User: The target is a lipoyl-binding domain-containing protein from Armatimonadota, possibly just one domain of it, and the binder is an antibody Fv.

Target sequence: MKLYLNGSEIEAIPGSGDEVVAGTDRLIVRTPGGSFSALAVRDGDAILVSYQGHQYRLETRQPRAGAQGAAASGEYRAPMPGQIVDVLVAAGDSVSKGQKLIVLEAMKTQQPFNAPFDGTVITLNAVKGAQVKDGELLVVVEEV

Starting design: VH: QVQLQESGPGLVKPSQTLSLTCSFSGFLFNKLYLAIGWIRQPSGKGLEWLAYIWSANSKIYNPSLKSRLTISKDTSKNQVSLKITSVTAADTAVYFCARREKARIGYWGQGTLVTVSS VL: DIQMTQSTSSLSASVGDRVTITCRASQRIGKQLAWYQQKPGKAVKLLIYYASKLHSGVPSRFSGSGSGTDYTLTISSLQQEDFATYFCQQSYKFPYTFGQGTKLEIK

A model of the two together, with the target as the first chain:
């Protein structure tokens, strides 16, 4: 299932053995490692989510403007709290447009962050396995 | 107007640590894509890039010297510093401070000569 | 490391001449090449970036070209103030290496 958060595509991949119980305004996710709860409501083509005291708007269609804003700056921040699952580049590396840089996991979804243009990785704060906060700067790509 | 000024010890004995300071003015070191760094030129030789530090504190070093280099910044003083440990005569050079943006070094200091001699 | 070779270490020319300085990379660098001018006692100046783009304030008699591994700097009509040493630098992969320099001398 493809969703968009702050203009960035995210991919929801259910884990084996995960169970989702949907209530009127709440989702409960039961996993072998524990249970998680989020408030979720549908607002047209969007899903409004409240998780761990933070508010998120998930779009089911690519947003009209958000993705180009991030691509224009080359600056990627965590759209919500989560864990860095993979880091595929190092600071100083040259990258091509579309090249995968890092993968963030949040609420059982994995979000790849891809280079928005050909450029150089000038900031890399992401560390594999590290927890990150909402808004934390992860990677910056400088356009050539 | 952007200005960069190097200061250093002039003369350093072998095995000691070389410390350099770049004082800058005419801009704020607060944009994510601005870097300040160091380039050196041994007498009669070419230029060698040493290190960059970005405003977000990301750092990269020339791998051939990485174990001996430390770059740091003090934004309250508008300064970037470089340390080179365990110097030898091979570290004798003119040292330049430089500002990088978008893979180009648009501003250079005048350079400061450091001689490593017993 | 990417080696940058400027095969000519010095070059003599007269005011008004067209001058070409070459730079070769040991591997493809995606046009991520800059040219710098160095004069004794003066700050180094950026001339050309991304192989062919002219830096702000640089006279239009300077131009750059090239792709892959082979790059050139051209001065279309040499002026007195152009006598200097010229370096290329790649920014494709760290360490960001420089050519050895080409000294342009008055004939």
């Amino acid at each position: 299932m493809k969703l968009y958060l702050n203009g960035s595509e995210i991919e929801a991949i259910p884990g084996s053995g995960d169970e989702v119980v949907a209530g009127t305004d709440r989702l409960i996710v039961r996993t072998p490692g524990g249970s998680f709860s989020a408030l979720a409501v549908r607002d047209g083509d969007a899903i409004l989510v409240s998780y761990q005291g933070h508010q998120y708007r998930l779009e089911t269609r690519q947003p009209r403007a958000g993705a180009q804003g991030a691509a224009a700056s080359g600056e990627y921040r965590a759209p919500m709290p989560g864990q860095i699952v993979d880091v595929l580049v190092a600071a100083g590396d040259s990258v091509s447009k579309g090249q995968k840089l890092i993968v963030l996991e949040a609420m059982k979804t994995q979000q790849p962050f891809n280079a928005p243009f050909d450029g150089t990785v000038i900031t890399l704060n992401a560390v594999k396995g590290a927890q990150v906060k909402d808004g934390e700067l992860l990677v910056v790509v400088e356009e050539v | 107007q952007v200005q960069l000024q190097e200061s250093g010890p002039g003369l350093v004995k072998p095995s000691q640590t070389l410390s350099l300071t770049c004082s800058f003015s005419g801009f704020l070191f607060n944009k994510l894509y601005l870097a300040i760094g160091w380039i050196r030129q041994p007498s009669g030789k070419g230029l060698e890039w040493l290190a960059y530090i970005w405003s977000a504190n990301s750092k990269i070093y020339n791998p051939s010297l990485k174990s001996r280099l430390t770059i740091s910044k003090d934004t309250s003083k508008n300064q970037v510093s470089l340390k080179i440990t365990s110097v030898t005569a091979a570290d004798t050079a003119v040292y330049f401070c430089a500002r990088r943006e978008k893979a180009r070094i648009g501003y250079w200091g005048q350079g400061t000569l450091v001689t490593v001699s017993s | 490391d990417i080696q940058m070779t400027q095969s000519t270490s010095s070059l003599s020319a007269s005011v008004g001449d067209r001058v070409t300085i070459t730079c070769r990379a040991s591997q493809r660098i995606g046009k991520q090449l800059a040219w710098y001018q160095q004069k004794p006692g003066k700050a180094v100046k950026l001339l050309i970036y991304y192989a062919s783009k002219l830096h702000s304030g640089v006279p239009s008699r300077f131009s750059g070209s090239g792709s892959g591994t082979d790059y050139t700097l051209t001065i279309s009509s040499l002026q007195q103030e152009d006598f200097a040493t010229y370096f290329c630098q790649q920014s494709y992969k760290f360490p960001y290496t420089f050519g050895q320099g080409t000294k342009l001398e008055i004939k």

How does this design sit on the target?

Model: It lies across several strands and the adjoining loops. Every structure and outcome discussed here is a computational prediction, not a measurement. HC and LC mark the antibody's heavy and light chains, each numbered sequentially rather than by an antibody scheme.

In CDR-H3, HC R100 forms a salt bridge with target E142, which also takes hydrogen bonds from the backbones of HC K102 and A103. HC W54 rests against target I122, HC S58 meets target I122 and T123, HC I60 covers target A91 and G92, and HC L32 touches target E75. The light chain reaches target G92, S94 and V144.

Each trial is compared with the parent, meaning the best design so far.

User: What does HC L32M do in CDR-H1?

Model: It is computed to be unfavorable. Leucine lies against target E75, whereas the methionine variant cannot be placed reliably. A branched, less flexible side chain may fit this spot better.

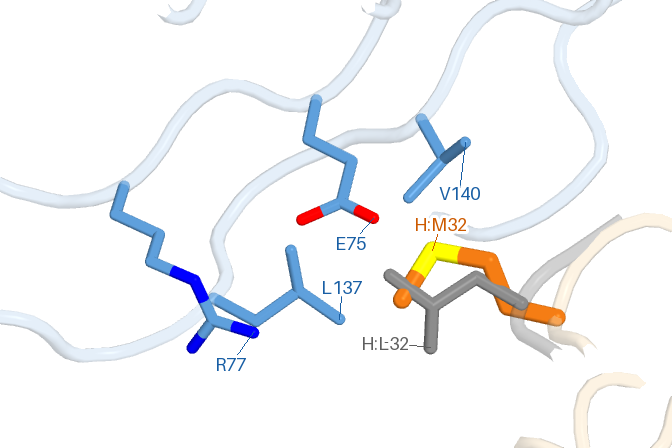
HC L32M near target E75, R77, L137 and V140, with the old side chain gray, the new one orange and target residues blue. Here and below, any dashes link polar atoms that lie close in one sampled model; the text goes by what most predictions agree on, which may be fewer bonds.

User: And HC W54Y, in CDR-H2?

Model: Predicted binding is greatly reduced. Tryptophan covers the nonpolar target I122, and with tyrosine no dependable binding arrangement emerges. One possibility is that tyrosine's hydroxyl is poorly accommodated beside this hydrophobic patch.

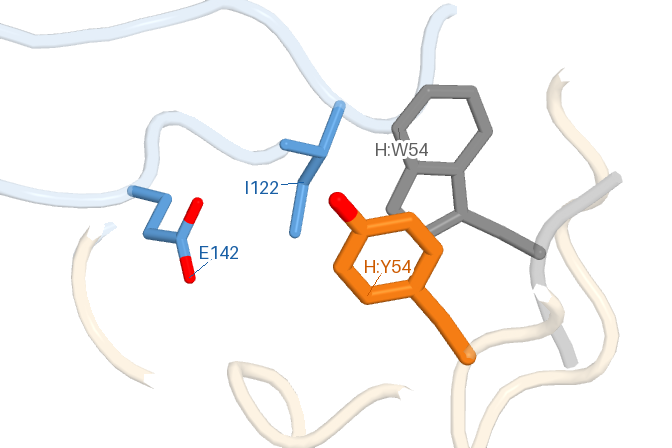
HC W54Y with target I122 and E142.

User: What about HC K102R, in CDR-H3?

Model: Predicted binding is essentially unchanged, so the parent keeps lysine. Both residues lean on target E142 and hydrogen-bond to it through their backbone. The swap preserves the positive charge too, which fits the neutral result.

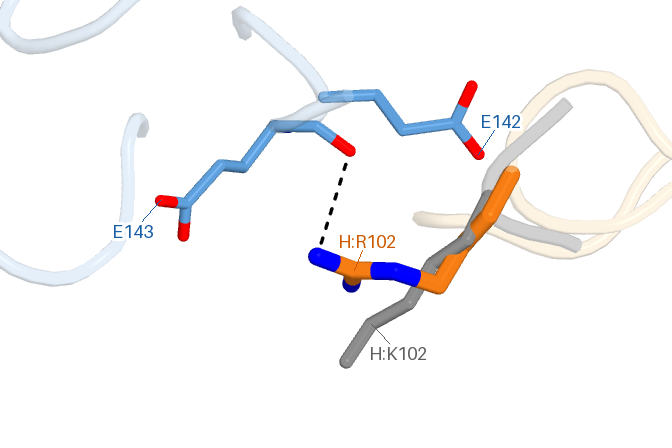
HC K102R beside target E142 and E143.

User: How does HC R100E fare in the same loop?

Model: It is strongly disfavored by the calculation. Arginine pairs with target E142, while the glutamate variant has no trustworthy pose. Reversing the charge probably replaces a salt bridge with repulsion between carboxylates.

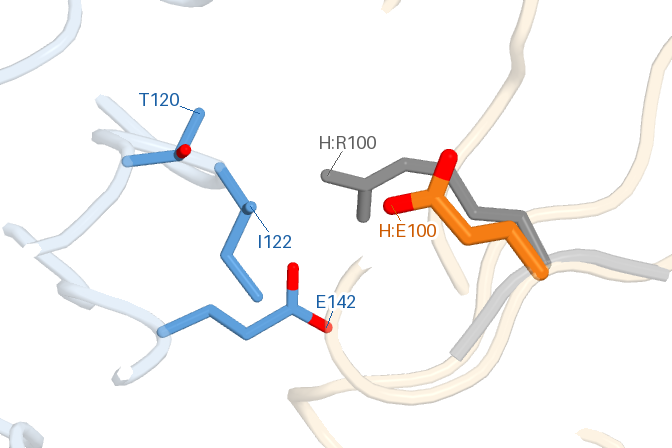
HC R100E laid onto the earlier design's pose, with target T120, I122 and E142.

User: What happens with LC Q32E, in CDR-L1?

Model: The predicted effect is large and negative. Glutamine only grazes target S94, T120 and V144, yet glutamate leaves the complex without a reliable placement. Such light contacts do not explain the loss, though added negative charge may be unwelcome near the target's acidic end.

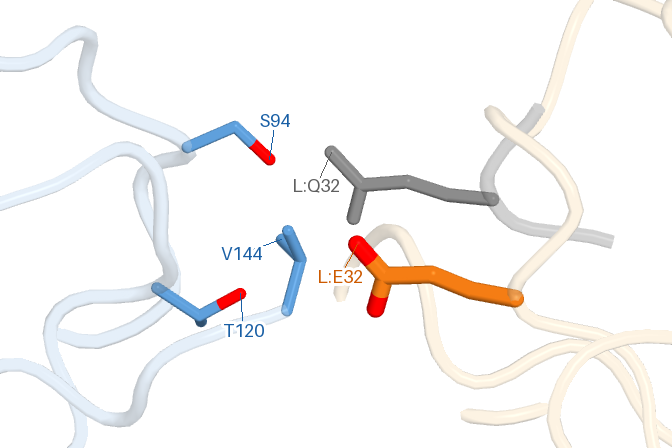
LC Q32E with target S94, T120 and V144.

User: And HC A103H, in CDR-H3?

Model: This variant is expected to be a stronger binder, and it becomes the parent. Alanine offered only a backbone hydrogen bond to target E142. Histidine lies against E142, hydrogen-bonds to it and also bonds to the backbone of target E143, suggesting that a larger polar side chain reaches partners a methyl group cannot.

Elsewhere, HC A56 meets target T123 and HC S58 bonds to the backbone of target L124, while LC Y96 loses its bond to the backbone of target G92.

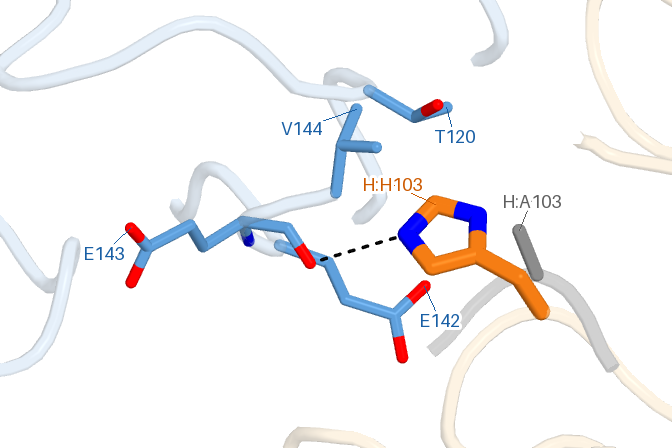
HC A103H with target T120, E142, E143 and V144.

User: What does LC F94S do in CDR-L3?

Model: Predicted binding is reduced, so phenylalanine stays. Its ring rests on target G92, which serine hardly reaches. Glycine leaves the backbone exposed, and a broad ring probably covers that surface better than a small polar group. Contact with target T123 also passes from HC A56 to HC S58.

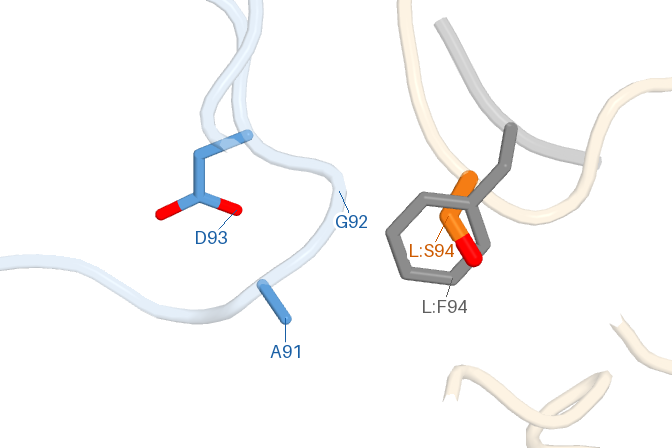
LC F94S near target A91, G92 and D93.

User: What about HC W54F + LC H55A, in CDR-H2 and CDR-L2?

Model: The pair is computed to be roughly neutral and is not carried forward. Phenylalanine sits on target I122 as tryptophan did, and LC position 55 has no persistent target contact with either residue. HC S58 regains target T123, and at target V144, LC Q32 and Y92 make contact as LC Y50 lets go.

Since phenylalanine is tolerated here, tyrosine's difficulty more likely comes from its hydroxyl than from its smaller ring.

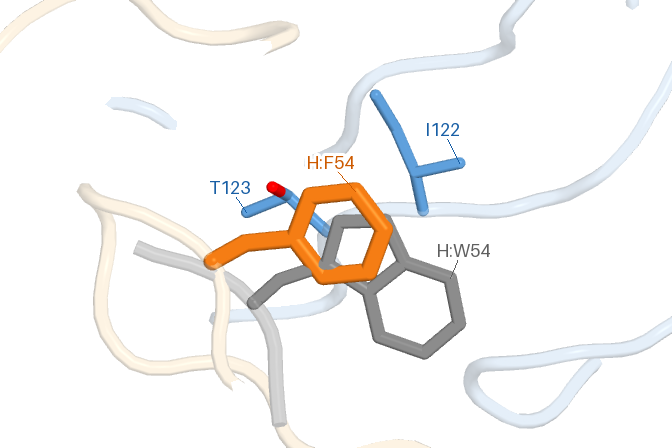
HC W54F with target I122 and T123.

User: How does HC K102R fare on the current parent?

Model: This time it is favored by the calculation, and it is kept. Lysine's backbone bonded to target E142, whereas arginine only brushes that residue, so the local contacts do not explain the gain.

Further away, HC Y33 gains a hydrogen bond to the backbone of target V141, HC S58 replaces HC A56 against target T123, and LC Y50 leaves target V144. With histidine now next door, arginine may help the loops settle differently. The same mutation can have different effects in different parents.

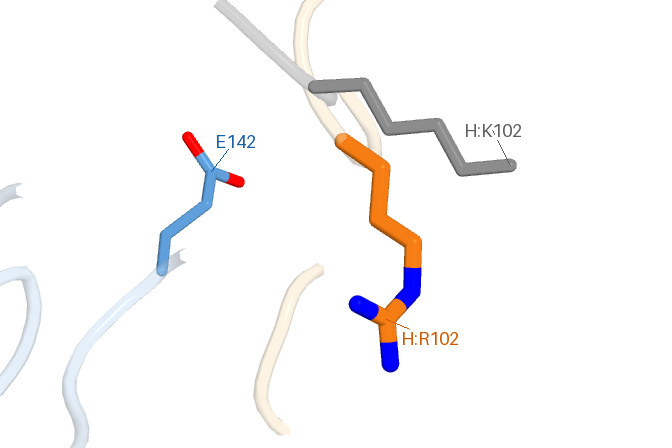
HC K102R beside target E142.

User: And HC W54F + HC H103R?

Model: The predicted effect is positive, and both mutations enter the parent. Phenylalanine maintains the contact with target I122. Histidine lay against target E142 and bonded to the backbone of target E143. Arginine forms a salt bridge with E142, hydrogen-bonds to target T120 and the backbones of E142 and E143, and rests on target V144.

HC A56 returns to target T123, while HC Y33 loses contacts with target S73, I122 and V140. Arginine's reach and charge plausibly suit this site, but the trial cannot divide the credit between the mutations.

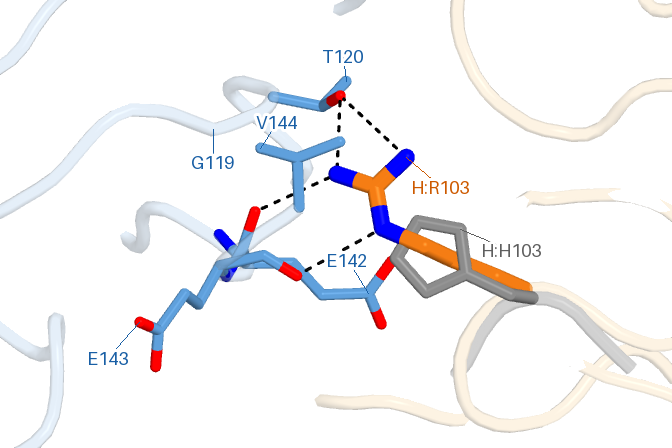
HC H103R, with the old binder laid onto the new pose, near target T120, E142, E143 and V144.

User: What does HC S58W do in CDR-H2?

Model: It is computed to be highly unfavorable. Serine hydrogen-bonds to the backbone of target L124, and the tryptophan variant yields no convincing pose. The bulky ring probably cannot fit where serine approaches the strand so closely.

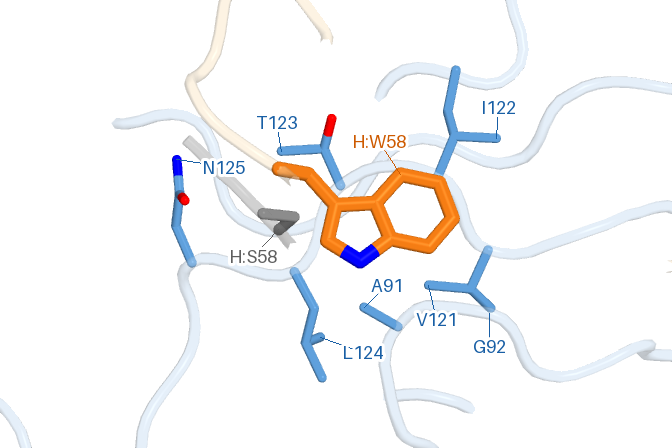
HC S58W near target A91, G92 and the stretch from V121 to N125.

User: What about HC R103G?

Model: That variant is expected to be a much weaker binder. Arginine's network across target T120, E142, E143 and V144 shrinks to a faint touch on E142. HC A56 also loses target T123, and LC Y92 loses target V144. HC Y33 picks up target S73, I122 and E142, apparently without compensating. As a lone mutation, this supports a major role for the arginine side chain, which stays.

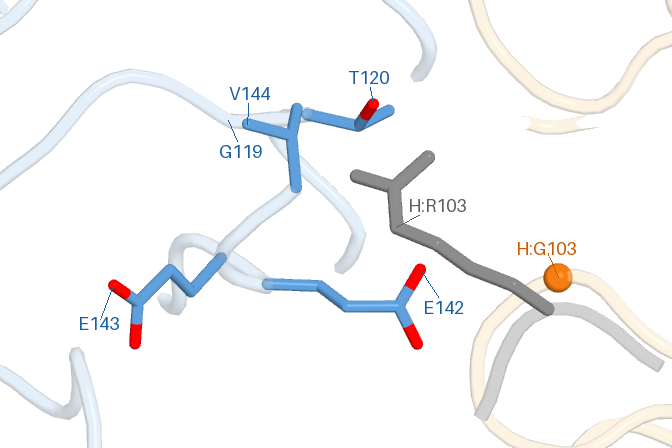
HC R103G with target G119, T120, E142, E143 and V144.

User: How does LC Y96E fare in CDR-L3?

Model: Predicted binding is improved, making this the new parent. Neither the parent's tyrosine nor the glutamate holds a lasting contact with the target. The visible change is at HC Y33, which gains a hydrogen bond to the backbone of target S73 and settles against target I122 and V140. The benefit may be indirect, perhaps through how the antibody's loops sit together, but the contacts do not establish a mechanism.

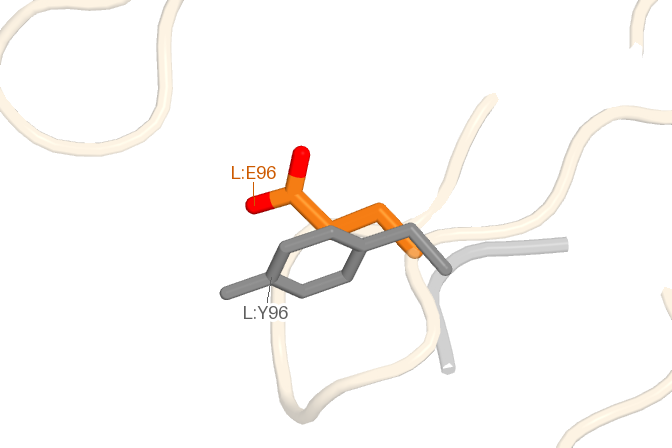
LC Y96E, with no target residue close enough to be drawn.

User: And LC Y92L, in that same loop?

Model: The calculation shows no clear preference, so tyrosine remains. Either side chain lies against target V144, suggesting that nonpolar surface is enough here and an aromatic ring is optional.

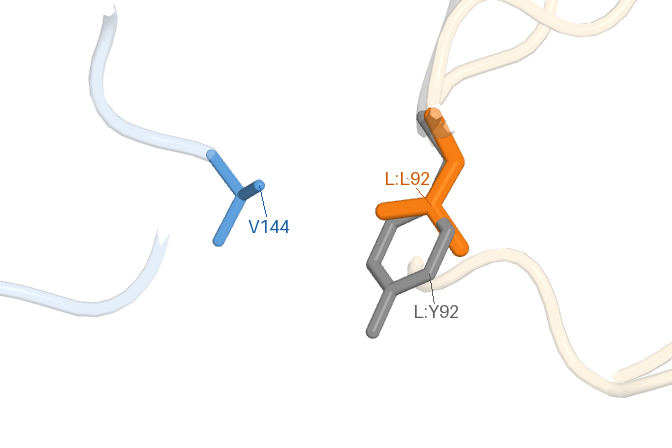
LC Y92L beside target V144.

User: What happens with HC R103N?

Model: It is disfavored by the calculation. Asparagine only skims target E142, E143 and V144, giving up arginine's salt bridge and hydrogen bonds, including the one to target T120. Its amide can donate hydrogen bonds, but it is uncharged and probably too short to span these partners. The parent keeps arginine.

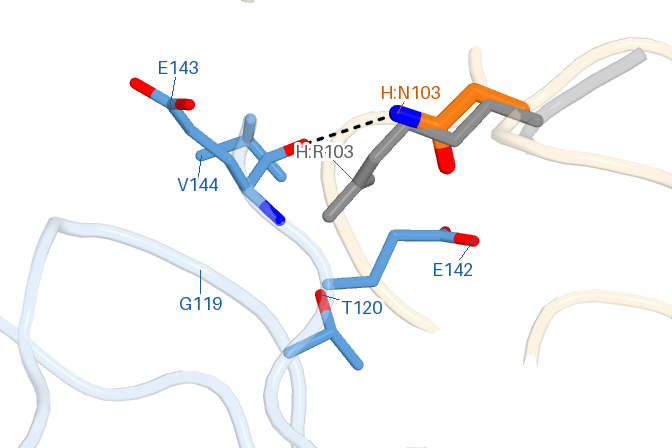
HC R103N with target G119, T120, E142, E143 and V144.

User: Which design comes out best overall?

Model: The one carrying HC W54F + HC K102R + HC A103R + LC Y96E. It is expected to be a far stronger binder than the start, and its interface is predicted with confidence.

Final design: VH: QVQLQESGPGLVKPSQTLSLTCSFSGFLFNKLYLAIGWIRQPSGKGLEWLAYIFSANSKIYNPSLKSRLTISKDTSKNQVSLKITSVTAADTAVYFCARRERRRIGYWGQGTLVTVSS VL: DIQMTQSTSSLSASVGDRVTITCRASQRIGKQLAWYQQKPGKAVKLLIYYASKLHSGVPSRFSGSGSGTDYTLTISSLQQEDFATYFCQQSYKFPETFGQGTKLEIK

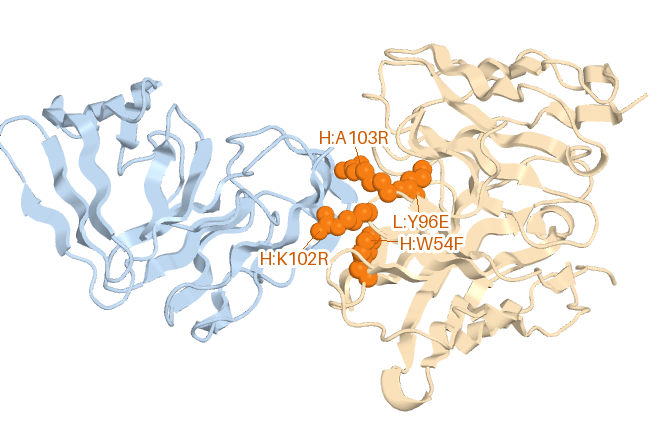
The whole final complex, with the target pale blue, the binder pale orange and side chains that differ from the start as orange spheres.

User: What does this target want from a binder?

Model: The predictions favor positive charge around target E142, supplied by HC R100 and HC R103. The latter's long side chain also reaches target T120 and the nearby backbone. Arginine at HC 102 helps depending on context, and glutamate at LC 96 appears to help indirectly.

Around that center, they favor nonpolar coverage: phenylalanine or tryptophan at HC 54 on target I122, HC L32 on target E75 and L137, LC F94 alongside HC I60 over target G92, and tyrosine or leucine at LC 92 on target V144. HC Y33 and the small HC S58 add hydrogen bonds to the target's backbone.

They disfavor glutamate at HC 100 or LC 32, glycine or asparagine at HC 103, tyrosine at HC 54, bulky tryptophan at HC 58, methionine at HC 32 and serine in place of the ring at LC 94.